# Fitting a nanobody to the helices of an Acinetobacter heme-binding protein

How do you hold on to a helical surface where oily side chains sit right beside amides and charges? Covering the hydrocarbon is usually rewarded, but every polar group that loses its water needs a new partner. That is the problem posed by our target, a heme-binding protein from Acinetobacter, and we will look at it through a ranked series of nanobody variants. Every structure and binding outcome here is a computer prediction, and none comes from an experiment.

Here is the target sequence: MNNIDISNFIIQAKALVKNFDVGLCITILNASGNKEFFISLGEIRPCSIDMSEKKAKTAYNFMGDNHQIYNLLKGLGDMPLISSEYCFIAGGKYLSDQFGNKKFLGVSSSDPSKDLEIAKIIANDLMSGGGK

And here is the starting nanobody: QVQLQESGGGLVQPGSSLRLSCAASGFDFEFARFAWVRQAPGKGPEWVSSIFTNGKNTWYATSVKGRFSISRDNPSKTLYLQMNSLRPEDSAVYYCARLTFRYGPFDKGYRGQGTQVTVSS

Here is the predicted structure of the unmutated complex.
Amino acid sequence: MNNIDISNFIIQAKALVKNFDVGLCITILNASGNKEFFISLGEIRPCSIDMSEKKAKTAYNFMGDNHQIYNLLKGLGDMPLISSEYCFIAGGKYLSDQFGNKKFLGVSSSDPSKDLEIAKIIANDLMSGGGK
Amino acid sequence: QVQLQESGGGLVQPGSSLRLSCAASGFDFEFARFAWVRQAPGKGPEWVSSIFTNGKNTWYATSVKGRFSISRDNPSKTLYLQMNSLRPEDSAVYYCARLTFRYGPFDKGYRGQGTQVTVSS
Repeated sequence: MNNIDISNFIIQAKALVKNFDVGLCITILNASGNKEFFISLGEIRPCSIDMSEKKAKTAYNFMGDNHQIYNLLKGLGDMPLISSEYCFIAGGKYLSDQFGNKKFLGVSSSDPSKDLEIAKIIANDLMSGGGK
Repeated sequence: QVQLQESGGGLVQPGSSLRLSCAASGFDFEFARFAWVRQAPGKGPEWVSSIFTNGKNTWYATSVKGRFSISRDNPSKTLYLQMNSLRPEDSAVYYCARLTFRYGPFDKGYRGQGTQVTVSS
């Protein structure tokens, strides 16, 4: 995964806000779990900033997509769904390319039902190899 | 590997129609956004049209609005540009480009080799 072009990232994030009609928070963590990039656009709730970070950190700590981790833990029994540290709501994604490079994504918007689709769009963009 | 391949160009008379196709592979087509970009000899690249993942949200340059129509077929992983009422100023190499958080419509890395459209003057 190559470095993010800030100018183009802003353009694409604005397009997501417009096309989904949402306020949007996007958090991206590097392979060490440290924040590499964050953006907040449009009208958001205060919790969306925190939730985008928690979703990305959950993907990092569990090395997987949040909704998949949720289903695994539910299948094992009584894991509490409420945590001050983690967020298992859809919109957290683990990204790994063919060379083992890793990033972790957290998406929180003003309409949570759209977070997974937005996350898939962003992940698809970030997972593509360098241009040829 | 991201691959985009344009086709459907040709030499036509003013007022004619052409449909360009762009076959795509190496990524999840249904979650990608696309643009058509054109470049005439000796000129910089020009954005023509864009389409969102849902196929319904579309945008056009003022110079082509009402004449060109962008569409996509997610099952066949193919992007289209229907060009009607072609004019000599539409003559250019047309490229399909994948729009990403990493690359814009003018980055060569996420576009094909192009297809030539020539409208005779």

Residues are numbered sequentially along each chain, without an antibody numbering scheme. Each mutant is built on the best design so far, which I call the parent, and is compared with it.

## CDR3 and its flanks

We begin with Y110M, in CDR3, the nanobody's third binding loop. This mutant is predicted to bind about as strongly as the parent. The tyrosine rests against target G131, in a glycine-rich tail, whereas methionine finds no lasting partner. Meanwhile, binder R102 settles against target L126 and hydrogen bonds to its backbone. Perhaps loss and gain cancel, or perhaps neither matters much. We keep Y110.

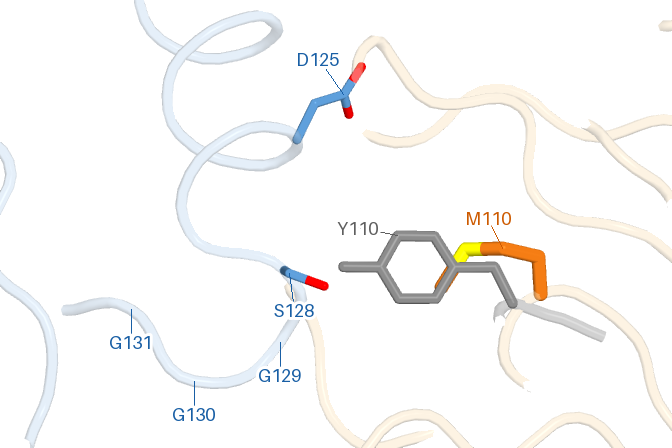
Binder Y110M beside target D125 and S128 through G131, with the old side chain in gray, the new one in orange and target residues in blue. Each close-up shows one of several predicted models, with close polar atoms joined by dashes; the text counts only contacts that most of the models share.

The mutant carrying R98V and R102K, both in CDR3, is expected to lose affinity for the target. In the parent, R98 forms a salt bridge with target D125 and hydrogen bonds to target S128 and the backbone of N124, while R102 leans on target N2. The mutant has no reliable modelled pose, so we must reason from the parent. Valine cannot replace those polar interactions, which makes it the natural suspect, but the substitutions come together and we cannot divide the blame. Neither is kept.

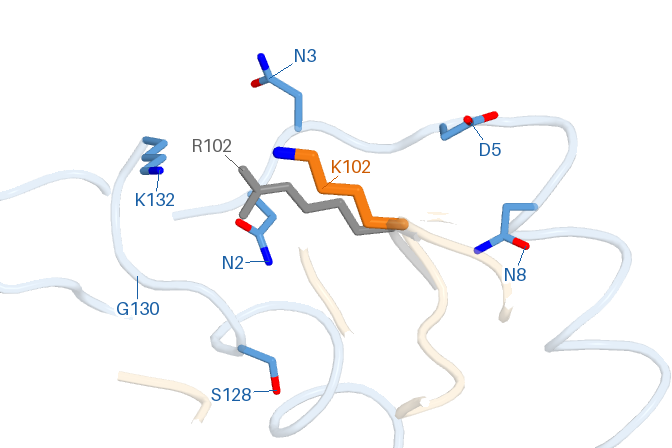
Binder R102K, with target residues including N2, N8 and S128.

Y103A, when placed in the parent's CDR3, shifts predicted binding favorably, and by a large margin. What does the ring do for the interface? Apparently little: position 103 hydrogen bonds to target N8 through its backbone, and alanine does the same.

The differences lie elsewhere. Binder G104 adds a backbone hydrogen bond to target N8, and binder R102 moves from target N2 to L126, while binder N57 loses its packing against target N19. My inference is that removing a bulky ring lets the loop seat itself better. The Y103A mutant becomes the parent.

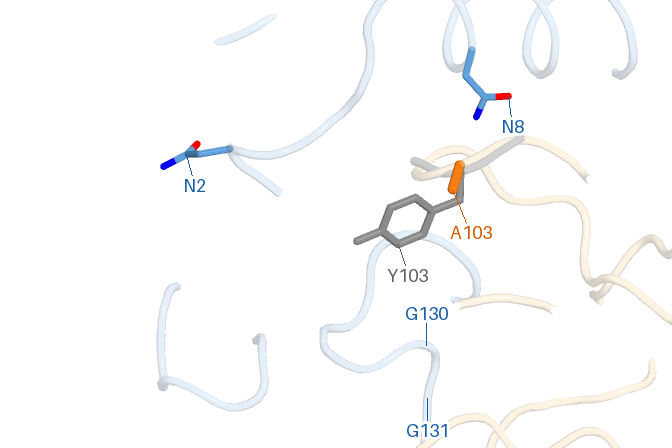
Binder Y103A, with target N2, N8, G130 and G131.

Once T100L is in the same loop, predicted affinity is far lower. Binder T100 lies against target D125 and offers a backbone hydrogen bond to target N8. With leucine, the complex cannot be placed with confidence. A larger, purely nonpolar side chain may crowd the aspartate or screen it from water. We stay with threonine.

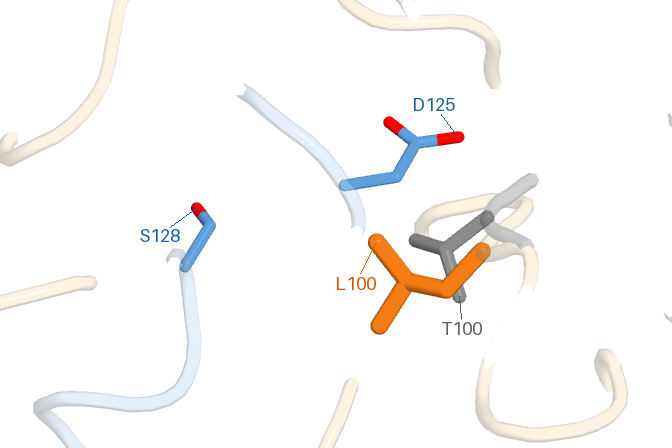
Binder T100L, with target D125 and S128.

## CDR1 and CDR3 along the target's C-terminal helix

Now take F31Y in CDR1 together with R102L in CDR3. Judged against the parent, this mutant's modelled hold on the target is firmer. Tyrosine preserves the phenylalanine's packing against target K120, I121 and N124, and adds a hydrogen bond to K120. Leucine at 102 gives up the arginine's hydrogen bond to the backbone of target L126 but still nestles against that residue.

Both make chemical sense: a hydroxyl near a lysine, and a leucine against a leucine. We cannot say which supplies the gain, and both go forward in the new parent.

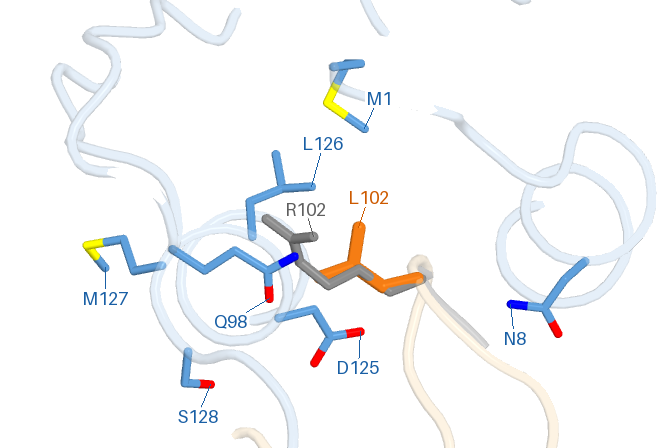
Binder R102L, with target residues including N8, D125, L126 and M127.

With Y110F in the binder's CDR3, computed affinity roughly matches the parent's. Here Y110 lies along target G129 and G130 and hydrogen bonds to the G130 backbone. Phenylalanine makes no persistent contact, and the backbone hydrogen bond between binder G109 and target G131 disappears too. As with methionine, letting go of this probably flexible tail seems to cost little. The parent is unchanged.

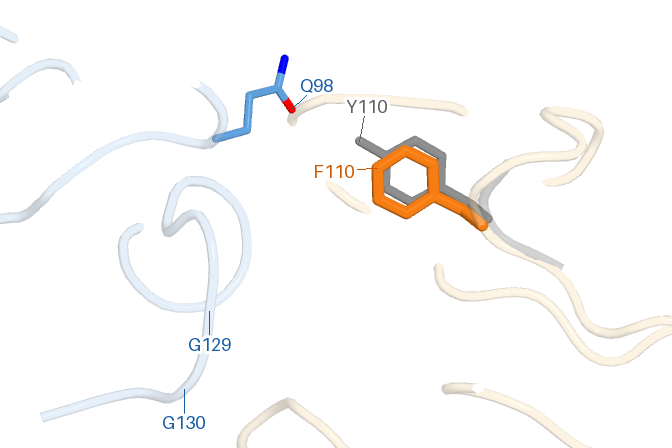
Binder Y110F, with target Q98, G129 and G130.

Next we evaluate Y31D with R33L, both in CDR1. This mutant is predicted to bind far more weakly than the parent. We have just seen Y31 covering the target helix around K120. Binder R33 hydrogen bonds to target Q12, lies against I121 and forms a salt bridge with D125. The mutant yields no trustworthy pose, but it removes an aromatic surface and a positive charge while putting a carboxylate near a helix that has acidic residues of its own. Any of these could hurt, and we drop the pair.

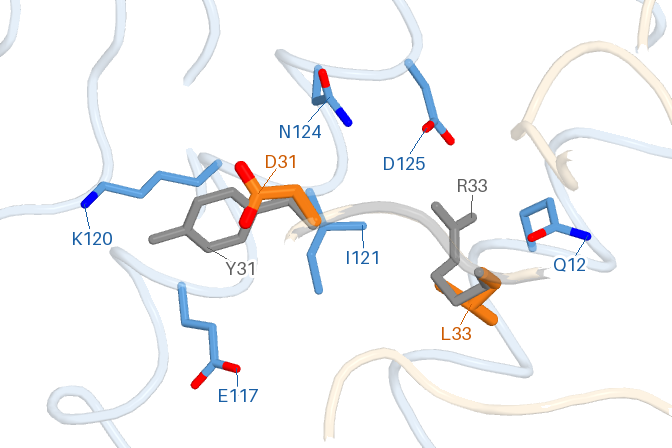
Binder Y31D and R33L laid onto the parent's pose, with target Q12, E117, K120, I121, N124 and D125.

The mutant with D28T and R33M, again in CDR1, is expected to lose a great deal of affinity. Binder D28 hydrogen bonds to target N124 through its backbone, which threonine could in principle still do. Methionine offers much of arginine's reach, but no charge to pair with target D125. Suspicion therefore falls on position 33, although the pose is uncertain and neither substitution is tested alone. We keep D28 and R33.

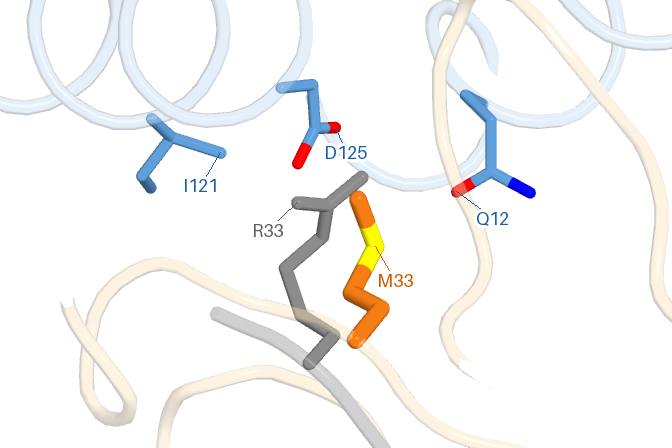
Binder R33M, with target Q12, I121 and D125.

## The nonpolar patch between the helices, and its rim

F101L, placed in the parent's CDR3, shifts predicted binding favorably. Binder F101 reaches across both target helices, touching F9, Q12, A13, L16, I122 and D125, while its backbone hydrogen bonds to N8 and D125. Leucine retains all of this except the contact with L16.

There are losses elsewhere too: the salt bridge from binder R98 to target D125, and the backbone hydrogen bonds from binder A103 to target N8 and from binder G109 to target G131. So the contacts do not explain the improvement. A smaller, more flexible side chain may simply fit with less strain. L101 joins the parent.

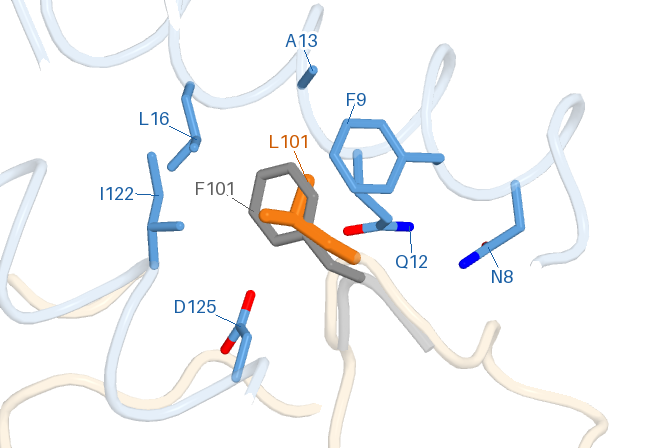
Binder F101L, with target N8, F9, Q12, A13, L16, I122 and D125.

Once A32H in CDR1 and T100K in CDR3 are in the sequence, modelled affinity is far lower. Binder A32 only grazes target N124, and T100 still sits against target D125 with its backbone bonded to N8. You might hope for lysine to pair with that aspartate, but no convincing pose emerges. Together with T100L, this suggests limited room at position 100, though the bulkier histidine could also be responsible. Neither substitution goes forward.

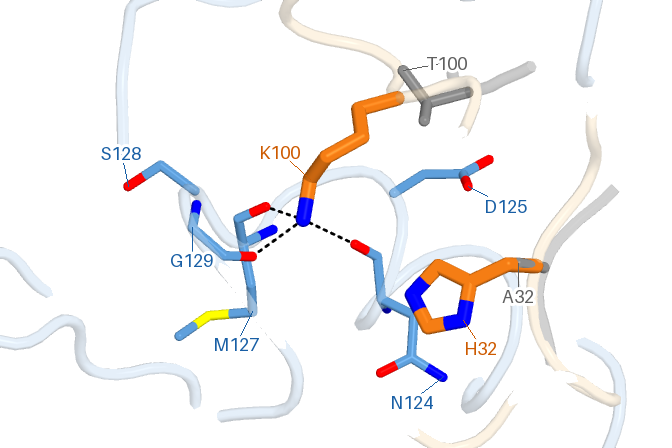
Binder T100K and A32H, with target N124, D125, M127, S128 and G129.

What about L99I, next door in CDR3? Judged against the parent, its predicted hold is neither appreciably firmer nor looser. Leucine just brushes target Q12 and D125, while isoleucine makes fuller contact with Q12. Shifting a methyl branch beside a polar residue appears to buy little, and L99 stays.

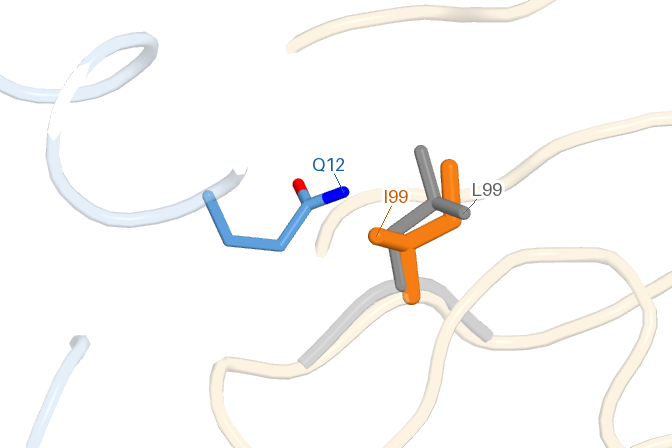
Binder L99I, with target Q12.

With A103S in the binder's CDR3, expected affinity is about level with the parent's. Alanine now makes only glancing contact with target N8, and the serine mutant recovers the backbone hydrogen bond there, without a clear benefit. This fits the idea that what helps at 103 is being small, which both residues are. We keep alanine.

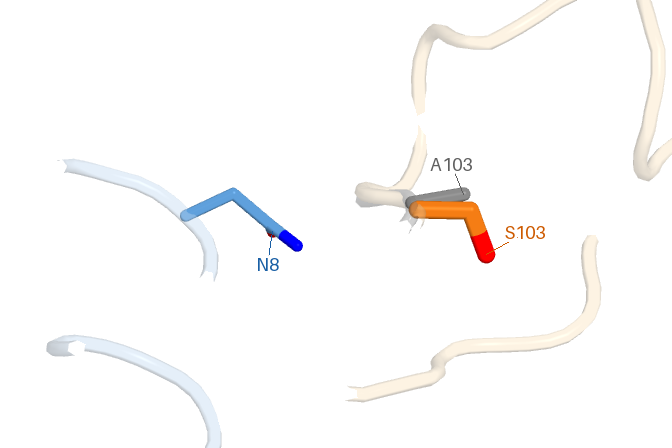
Binder A103S, with target N8.

## CDR2 and the contacts around target I121 and D125

We turn to T53A, in CDR2. This mutant is predicted to bind about as strongly as the parent. Threonine rests on target I121, and the shorter alanine scarcely reaches it. That contact seems dispensable, perhaps because binder Y31 and R33 also cover the same isoleucine. The parent keeps T53.

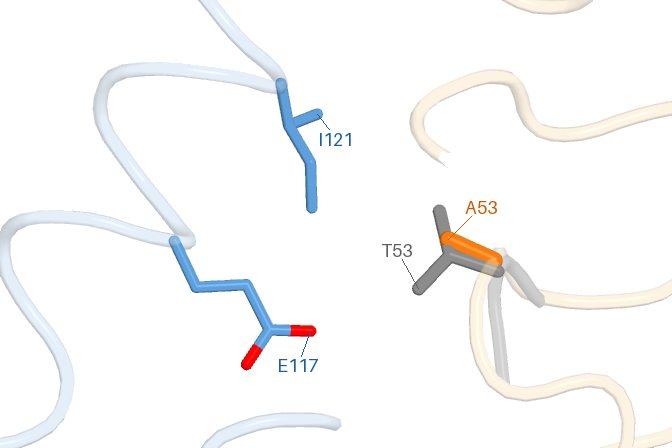
Binder T53A, with target E117 and I121.

The R33K mutant, in CDR1, is expected to lose affinity. In this parent, the arginine lies against target I121 and pairs with D125. Lysine keeps the salt bridge but loses the packing, and a new backbone hydrogen bond from binder Y31 to target N124 does not make up for it. Here position 33 changes alone, and I infer that charge is only part of its job. Arginine's broad, flat end may let it cover the helix while reaching the acid. R33 stays.

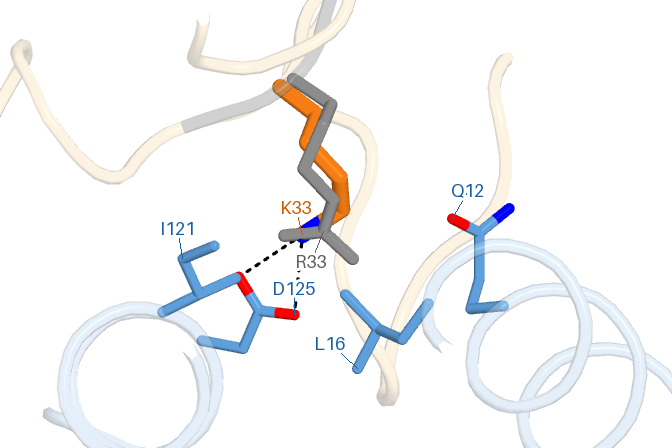
Binder R33K, with target Q12, L16, I121 and D125.

N57R in CDR2 and R98G in CDR3, when placed in the parent, shift predicted binding very unfavorably. Binder N57 hydrogen bonds to target N19, and binder R98 now hydrogen bonds to both the backbone and the side chain of target N124. Glycine removes that reach and may loosen the base of CDR3, while arginine at 57 may be too long for the asparagine's role. Without a dependable pose or separate mutants, we cannot choose between these explanations. Both substitutions are set aside.

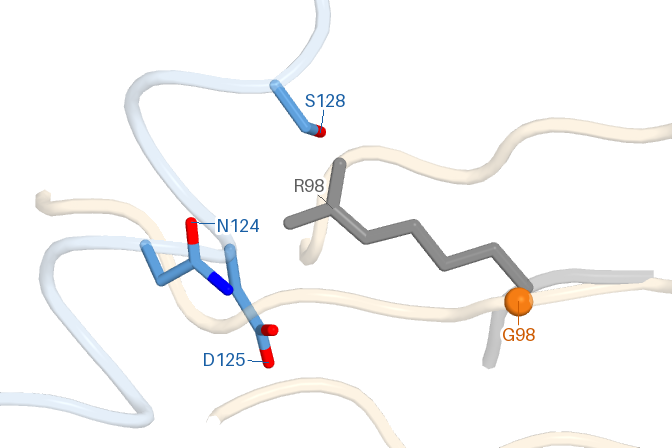
Binder R98G laid onto the parent's pose, with target N124, D125 and S128.

## The interface as a whole

The best design in the series carries F31Y, F101L, R102L and Y103A. It is predicted to bind far better than the starting nanobody, and its interface is modelled with confidence.

Here is its sequence: QVQLQESGGGLVQPGSSLRLSCAASGFDFEYARFAWVRQAPGKGPEWVSSIFTNGKNTWYATSVKGRFSISRDNPSKTLYLQMNSLRPEDSAVYYCARLTLLAGPFDKGYRGQGTQVTVSS

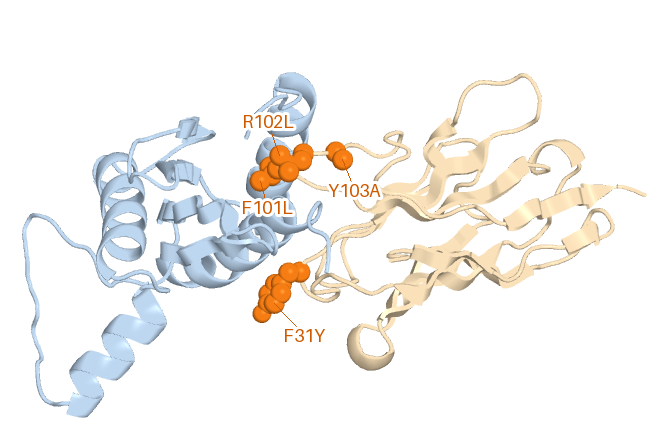
The whole final complex, with the target in pale blue, the binder in pale orange and the side chains that differ from the start as orange spheres.

So what does this target want from a binder? In CDR3, the predictions favor a nonpolar side chain at 101, leucine over phenylalanine, for the patch around target F9, A13 and I122. They favor a compact threonine at 100 and a small residue at 103, in a loop whose backbone hydrogen bonds to target N8.

Along the target's C-terminal helix, they favor arginine at binder position 33, serving both I121 and D125. They also favor binder Y31 and L102, tested as a pair, against target K120 and L126. Binder R98 looks worth keeping beside target N124, though it is only ever replaced alongside another residue. In CDR2, F52 covers target L16, N19 and F20, and binder N57 and W59 meet target N19, but no mutant isolates their contributions.

The predictions tolerate the substitutions tried at binder positions 53, 99 and 110. They argue against bulk at 100 or 103, and against assuming that lysine can stand in for arginine at 33 just because the charge is the same.